Designing a minibinder against a Natronococcus DUF7344 protein

The surface this binder covers is largely helical. It joins a stretch near the N-terminus of the target, a DUF7344 domain-containing protein from Natronococcus, to a helix and loop near the C-terminus. The binder has 64 residues, forming two helices linked by a loop. All structures and binding effects described here come from computation, and none has been measured in a laboratory.

Target sequence: MSWAKGNKSRQKIESACKLDEALTLFSNNLRRQLLESLSKNTTEKTEAVALEDIEWKTEYTESVLLELHHTHLPKLSTVGYIEWEEEAGEVRRGPNFDEIEPLTVLVDEHRDKLPGSPS

Starting binder: NSEEEKKEKIEDAKEIFEDLMEVLEKAYEKFKKQGDEEMLYAIPALRALITERFEEELKEILNQ

Predicted starting complex, target first:
Amino acid sequence: MSWAKGNKSRQKIESACKLDEALTLFSNNLRRQLLESLSKNTTEKTEAVALEDIEWKTEYTESVLLELHHTHLPKLSTVGYIEWEEEAGEVRRGPNFDEIEPLTVLVDEHRDKLPGSPS
Amino acid sequence: NSEEEKKEKIEDAKEIFEDLMEVLEKAYEKFKKQGDEEMLYAIPALRALITERFEEELKEILNQ
């Protein structure tokens, strides 16, 4: 991303706001896992993933499904990071996925470096 | 490709970089409060990546 691109005031505000928004959405582990799955398991915006097929790191219970359905999928859809096909129970990359994907990749690459992680 | 254009591009890049650093600092404190160790480890790495890209952008501006 070019740091010197476009209208100075508007470009500056948008860049910082987009990073802040991405980090806010990353504050929940279920949202991180969903975005990571889309980054790893799809290559095109048209490729959908069924929620039940995602390799969740937590047990996929009814409580988790309700939380995804009522909170996380709407949040991610509203900001354009995903497109949610509620009737099909599927998600795909949204129009703004490119704005958050680098963060998902970075977190994944550094996961093995967490304190107490098995070597 | 005047010296004035280079100065303006450098100023724009610095302001964007500073705003991004403020966002990262705020996020770090938020994740620290949450006890989110995965993100606490990731934020320093993200800061380093953004800093590297900022330095590369400055080099490109100066070498055009």

Every mutation is in the binder. Each step is compared with the parent sequence, the best design up to that point.

Step 1. Asp12, in the first helix, rests against target Lys8. Is Asp12Leu an upgrade?

Prediction: No, more of a sidegrade. Leucine also lies against Lys8, so a negative charge here seems dispensable.

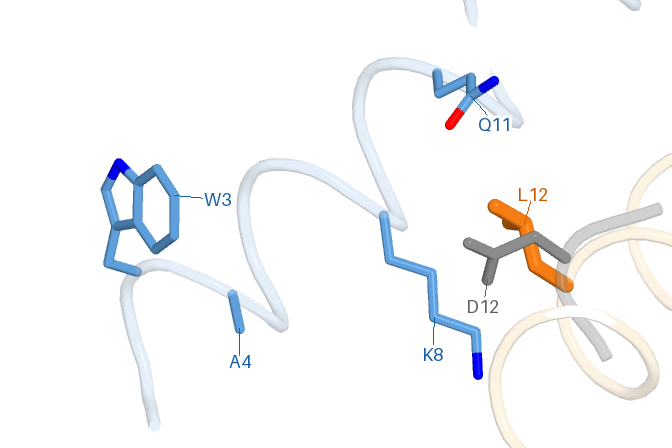
Asp12Leu near target Trp3, Lys8 and Gln11, with the old side chain gray, the new one orange and target residues blue. In every panel, a dashed line is a polar contact in that particular model; the description keeps to bonds found in a majority of the models.

Step 2. Ile43, in the second helix, only grazes target Leu23. Should we expect Ile43Gly to leave binding intact, or change it?

Prediction: Change it, much for the worse. The variant cannot be placed reliably on the target. So slight a contact hardly explains this; glycine probably weakens the helix and removes bulk that supports the binder's fold.

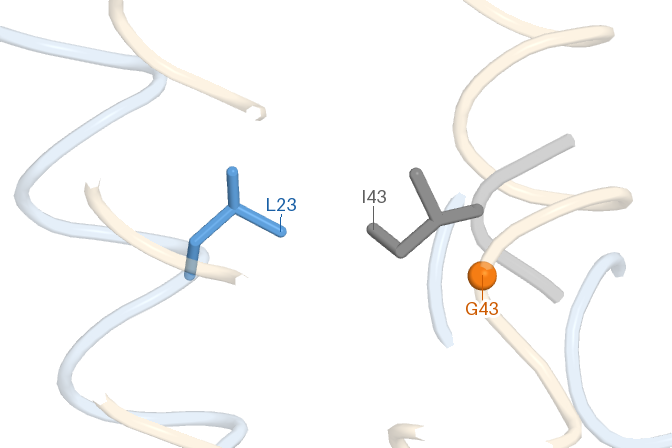
Ile43Gly beside target Leu23.

Step 3. Lys26, in the first helix, makes no lasting contact with the target. Does the Lys26Asp variant bind better or worse than the parent sequence?

Prediction: Neither, it is about the same. Aspartate also stays clear of the target, which likely explains why reversing the charge matters so little.

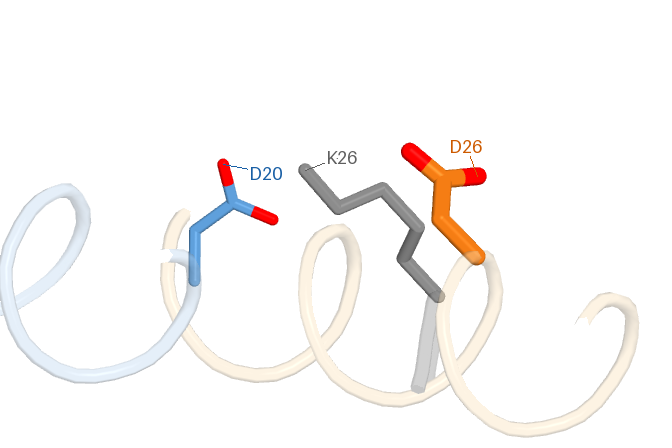
Lys26Asp with target Asp20.

Step 4. Val23 sits against target Ala16, Leu19 and Asp20, Gln34 brushes target Ser27, and Ile61 lies outside the interface. Are Val23Lys, Gln34Asn and Ile61Tyr together neutral for binding?

Prediction: No, they are strongly detrimental, and no dependable complex emerges. A long, charged lysine in valine's snug site is a plausible cause, though the other mutations may contribute.

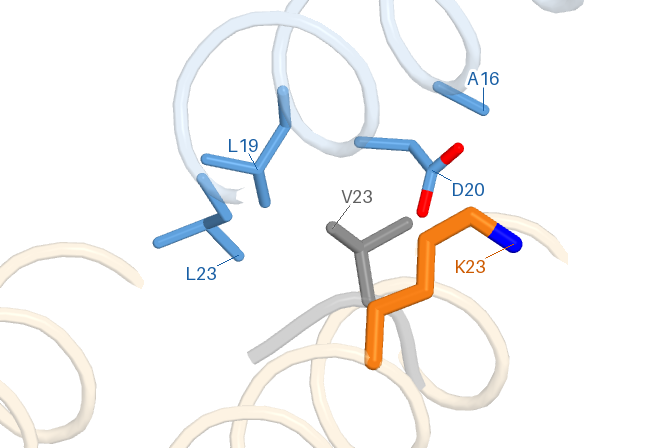
Val23Lys among target Ala16, Leu19, Asp20 and Leu23.

Step 5. In the first helix, Ala13 touches target Trp3, Glu15 forms a salt bridge with target Lys8, and Lys30 skims target Thr24 and Ser27. Do Ala13Leu, Glu15Leu and Lys30Arg push affinity up or down?

Prediction: Neither direction, it seems. Leu13 loses Trp3 and Leu15 only grazes target Lys12, but Arg30 pairs with target Asp20 and binder Asp12 takes over the bridge to Lys8. Gains and losses may cancel.

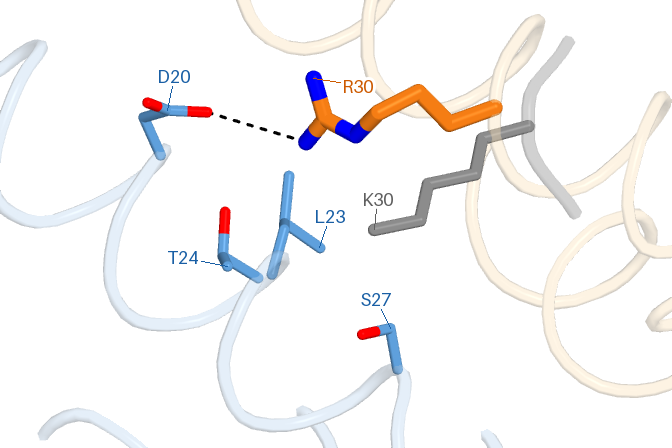
Lys30Arg near target Asp20, Thr24 and Ser27.

Step 6. Val23 contacts target Ala16, Leu19 and Asp20, while Lys30 lightly touches target Thr24 and Ser27, and Phe54 target Trp3. Would Val23Ala, Lys30Leu and Phe54Ile be worth keeping?

Prediction: No, binding declines sharply, and the binder's placement becomes uncertain. Alanine may underfill the site that lysine could have crowded, although neither mutation is tested alone. Losing Phe54 could also disturb the fold.

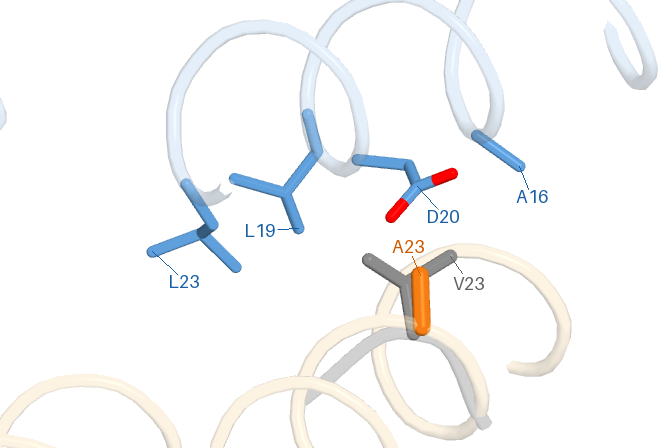
Val23Ala, overlaid on the parent's pose, with target Ala16, Leu19, Asp20 and Leu23.

Step 7. Asp19 lies against target Lys12, Gln34 brushes target Ser27, and Glu57 meets target Trp3. Is the combination Asp19Ala, Gln34His and Glu57His an upgrade?

Prediction: No, a downgrade, with no trustworthy bound arrangement. Removing an acid beside Lys12 may cost some electrostatic attraction, but the three effects cannot be separated.

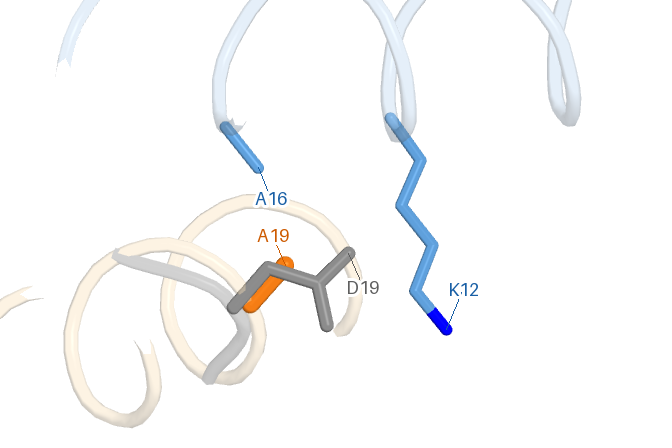
Asp19Ala near target Lys12 and Ala16.

Step 8. In the second helix, Glu38 forms salt bridges with target Arg32 and Arg111, and both it and Ala42 touch target Val107. Lys26 has no partner. Should Lys26Glu, Glu38Arg and Ala42Ser leave binding intact, or change it?

Prediction: Change it, greatly for the worse. The complex is no longer well defined. Arg38 would face two like charges, and Ser42 would bring a hydroxyl to a nonpolar contact. Lys26Glu is less suspect, since aspartate is tolerated there.

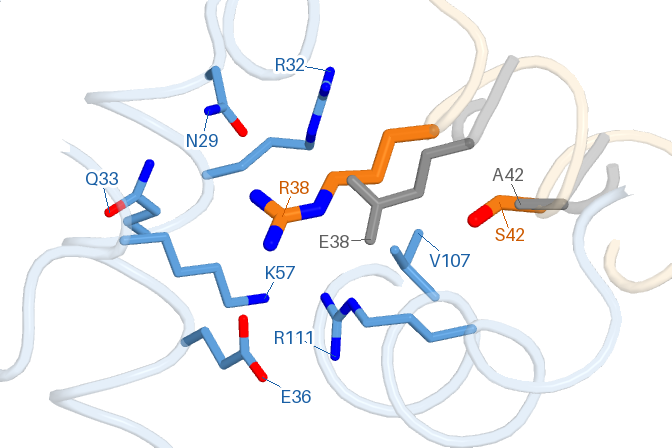
Glu38Arg and Ala42Ser, overlaid on the parent's pose, near target Arg32, Val107 and Arg111.

Step 9. Along the second helix, Ala42 touches target Val107, Ile43 grazes target Leu23, and Glu57 meets target Trp3. Does a variant with Ala42Val, Ile43Val and Glu57Asp bind better or worse?

Prediction: Better; binding improves, and this becomes the parent sequence. Val42 keeps the Val107 contact, Val43 leaves the interface, and Asp57 just reaches target Gly6. Binder Leu46 gains target Leu103, while Met39 loses Val107. Extra nonpolar bulk at position 42 may help, though it is not tested alone. Val43, unlike glycine, presumably still supports the fold.

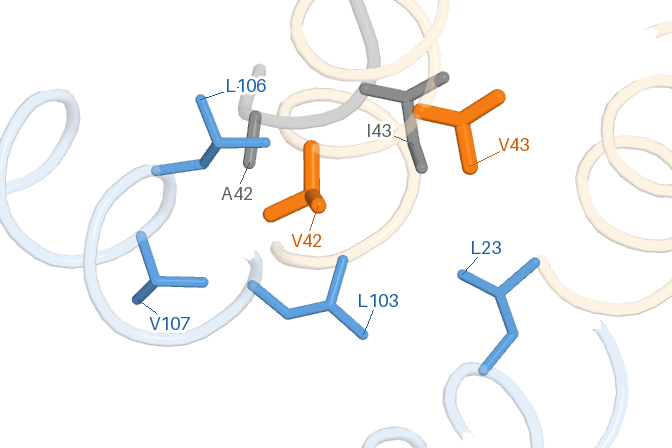
Ala42Val and Ile43Val with target Leu23, Leu103, Leu106 and Val107.

Step 10. Glu38 still bridges target Arg32 and Arg111 and touches target Val107. Is Glu38Leu neutral for binding?

Prediction: No, it is beneficial, and it joins the parent sequence. Leucine nestles against target Val107, His110, Arg111 and Leu114. Binder Val42 gains His110 and Leu49 gains target Leu106, although Leu46 loses Leu103. Burying nonpolar surface here apparently outweighs the salt bridges, which must compete with water.

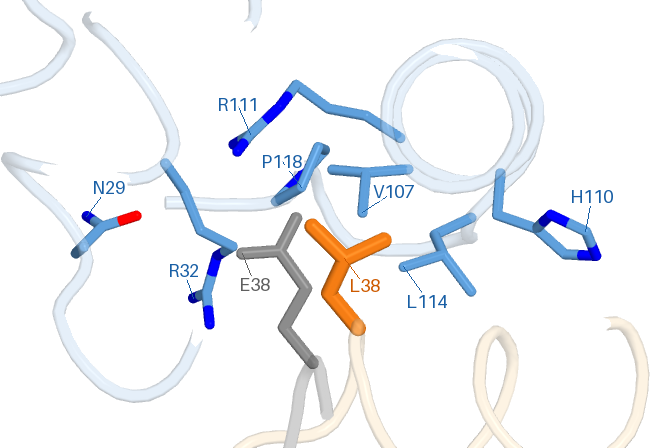
Glu38Leu among target Arg32, Val107, His110, Arg111 and Leu114.

Step 11. Leu24 contacts target Leu19, Lys30 skims target Thr24 and Ser27, and Tyr41 rests on target Leu114. Do Leu24His, Lys30Gln and Tyr41Lys move affinity up or down?

Prediction: Neither, apparently, so the parent stays. His24 and Gln30 hold no contact, while Lys41 lies along target His110. New links from binder Glu8 to target Lys8 and from binder Phe31 to target Phe26 may offset lost ones at target Ala16 and Trp3.

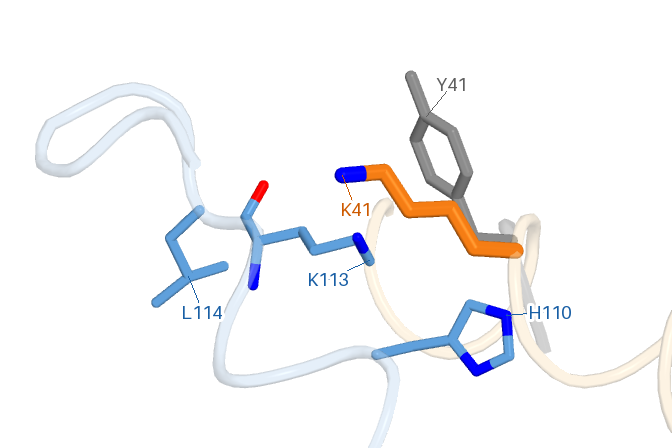
Tyr41Lys near target His110, Lys113 and Leu114.

Step 12. Ala27 touches target Leu23, Leu38 sits among target Val107, His110, Arg111 and Leu114, and Tyr41 shares Leu114. Would Ala27Glu, Leu38Asp and Tyr41Ile be worth adopting?

Prediction: No, binding falls steeply, leaving no credible docking position. Aspartate lacks leucine's nonpolar surface and may be too short to restore glutamate's bridges. Glu27 could also be repelled by target Asp20.

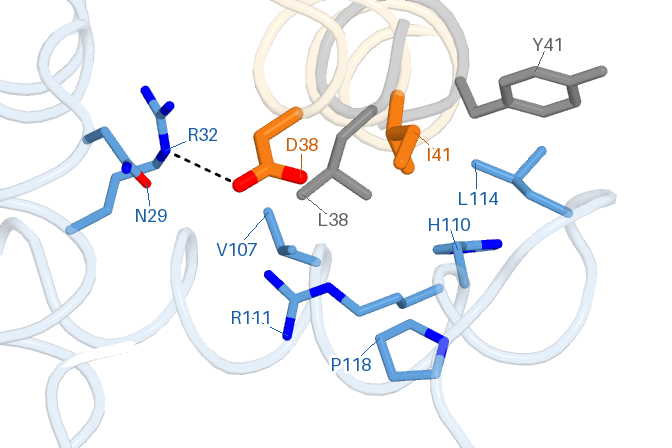
Leu38Asp and Tyr41Ile near target Arg32, Val107, His110 and Leu114.

Step 13. Asp12 currently has no stable partner, Phe31 contacts target Leu23 and Ser27, and Leu46 contacts target Trp3 and Leu106. Are Asp12Glu, Phe31Leu and Leu46Tyr an upgrade?

Prediction: No, a sidegrade. Glu12 stays free and Leu31 only brushes Ser27, while Tyr46 spans target Leu19, Leu103 and Leu106. The ring's wider reach may compensate for the loss at position 31 and for contacts dropped by binder Leu20 and Leu49.

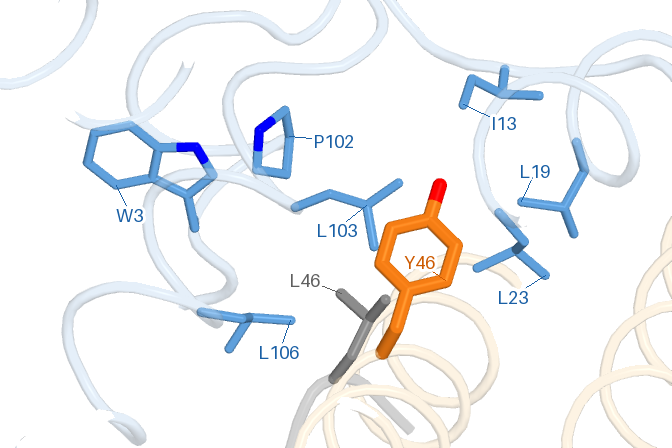
Leu46Tyr among target Leu19, Leu103 and Leu106.

Step 14. Asp12 is unengaged, Leu38 occupies the site around target Val107 and Leu114, and Ile50 touches target Trp3. Should Asp12Tyr, Leu38Gly and Ile50Leu preserve binding, or change it?

Prediction: Change it, far for the worse. The binder finds no convincing position. Gly38 is the likeliest cause, since it would empty that site and loosen the helix, but it is not isolated here.

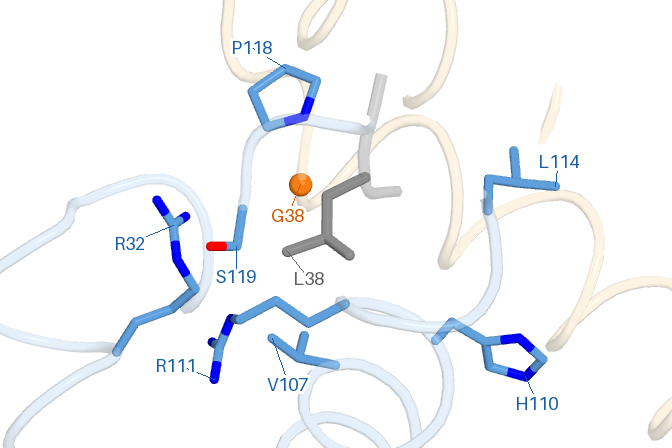
Leu38Gly with target Val107, His110, Arg111 and Leu114.

Step 15. Ala27, in the first helix, rests on target Leu23. Does Ala27Lys bind better or worse than the parent sequence?

Prediction: Neither; it is about level and is not kept. Lysine retains Leu23, forms a salt bridge with target Asp20 and hydrogen-bonds to target Thr24. Among other shifts, binder Leu38 slips from target Arg111 and Leu114, which may cancel the gain.

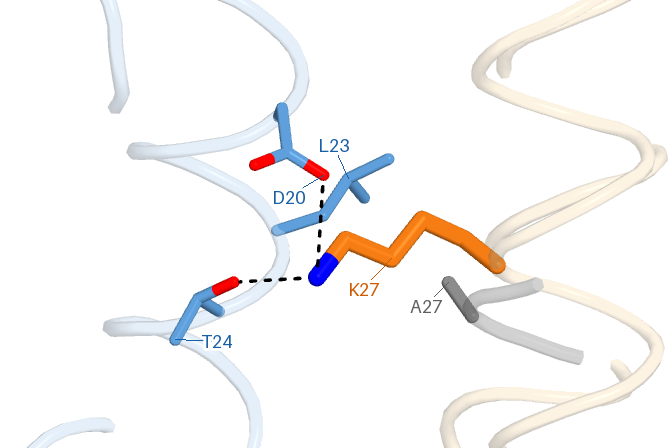
Ala27Lys beside target Asp20, Leu23 and Thr24.

Step 16. Leu20, in the first helix, contacts target Ser15, Ala16 and Leu19. Glu37 and Lys59, in the second, do not engage the target. Are Leu20Gln, Glu37Arg and Lys59Ala neutral for binding?

Prediction: No, they are beneficial, and all enter the parent sequence. Gln20 hydrogen-bonds to Ser15 while keeping Leu19, Arg37 grazes target Pro115, and Ala59 stays free. Binder Ile50 moves from target Trp3 to Leu19, while Leu46 loses Trp3 and Leu49 loses Leu106. Glutamine plausibly suits this partly polar site, though the credit belongs to the set.

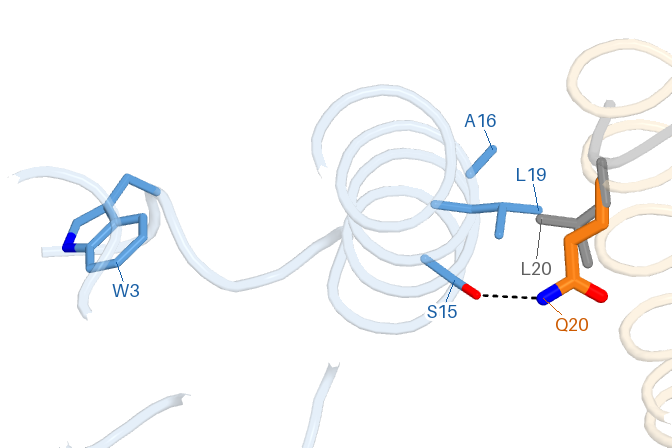
Leu20Gln near target Ser15, Ala16 and Leu19.

Step 17. Ala45, in the second helix, sits against target Leu106. Does Ala45Gly push affinity up or down?

Prediction: Down. Glycine scarcely reaches Leu106, and new contacts from binder Leu46 and Leu49 to target Leu103 and Leu106, respectively, do not make up for it. Alanine's methyl group probably both fills a gap and steadies the helix.

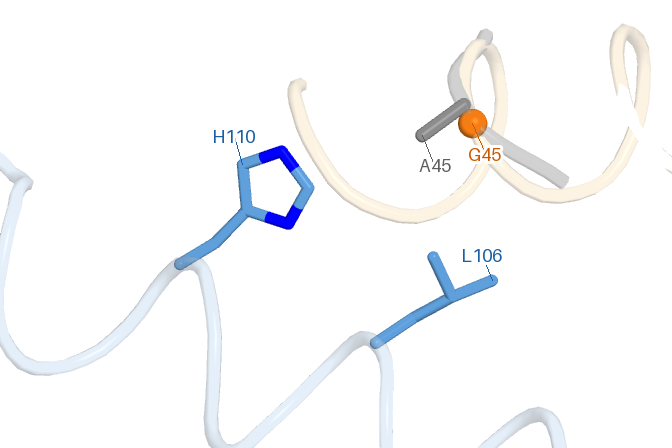
Ala45Gly with target Leu106 and His110.

Step 18. Asp12 now bridges to target Lys8, Met39 lies along target Arg32, and Tyr41 contacts target His110 and Leu114. Would Asp12Asn, Met39Trp and Tyr41His be worth keeping?

Prediction: No, binding declines heavily. Asn12 only skims target Lys12, Trp39 has no lasting contact, and His41 keeps just Leu114. Binder Leu38 trades Leu114 for Val107, and Gln20 loses its hydrogen bond. Since positions 12 and 41 accept some other changes, the bulky tryptophan is the leading suspect, though unproven.

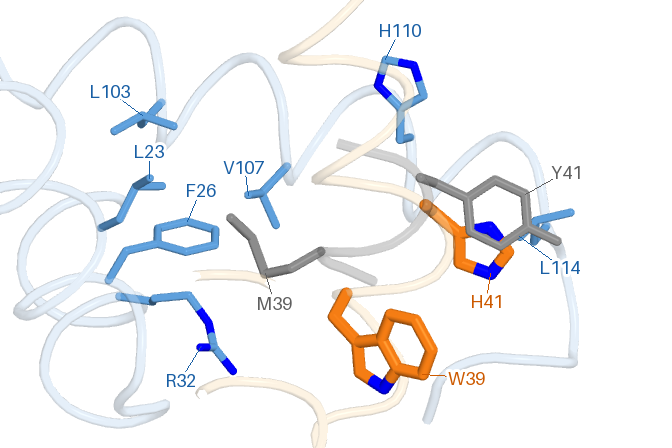
Met39Trp and Tyr41His near target Phe26, Arg32, His110 and Leu114.

The best design overall comes from step 16 and carries Leu20Gln, Glu37Arg, Glu38Leu, Ala42Val, Ile43Val, Glu57Asp and Lys59Ala. It is predicted to bind far better than the starting binder, with a confidently modelled interface.

Final binder: NSEEEKKEKIEDAKEIFEDQMEVLEKAYEKFKKQGDRLMLYVVPALRALITERFEEDLAEILNQ

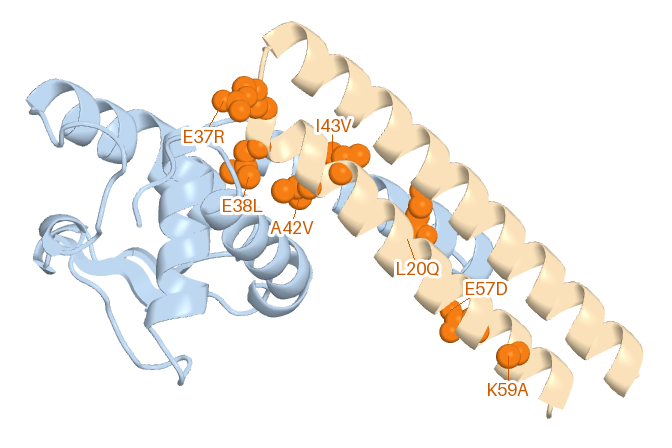
The final complex, with the target pale blue, the binder pale orange and side chains that differ from the start as orange spheres.

For this target, the predictions favor a nonpolar face on the binder's second helix, covering target Leu106, Val107, His110 and Leu114. Leucine at position 38 and alanine at 45 have the clearest support, alongside valine at 42, a sizeable hydrophobic residue at 46 and a branched one behind them at 43. On the first helix, they favor valine at 23 against target Ala16 and Leu19, and probably glutamine at 20 to reach target Ser15.

At the edges, binder Glu8 and Asp12 pair with target Lys8, Glu15 with target Lys12, and Asp36 with target Arg32, though added salt bridges do not necessarily improve predicted binding. The predictions argue against glycine at 43 or 45. On weaker evidence from combined mutations, they also discourage lysine or alanine at 23, arginine, aspartate or glycine at 38, and tryptophan at 39.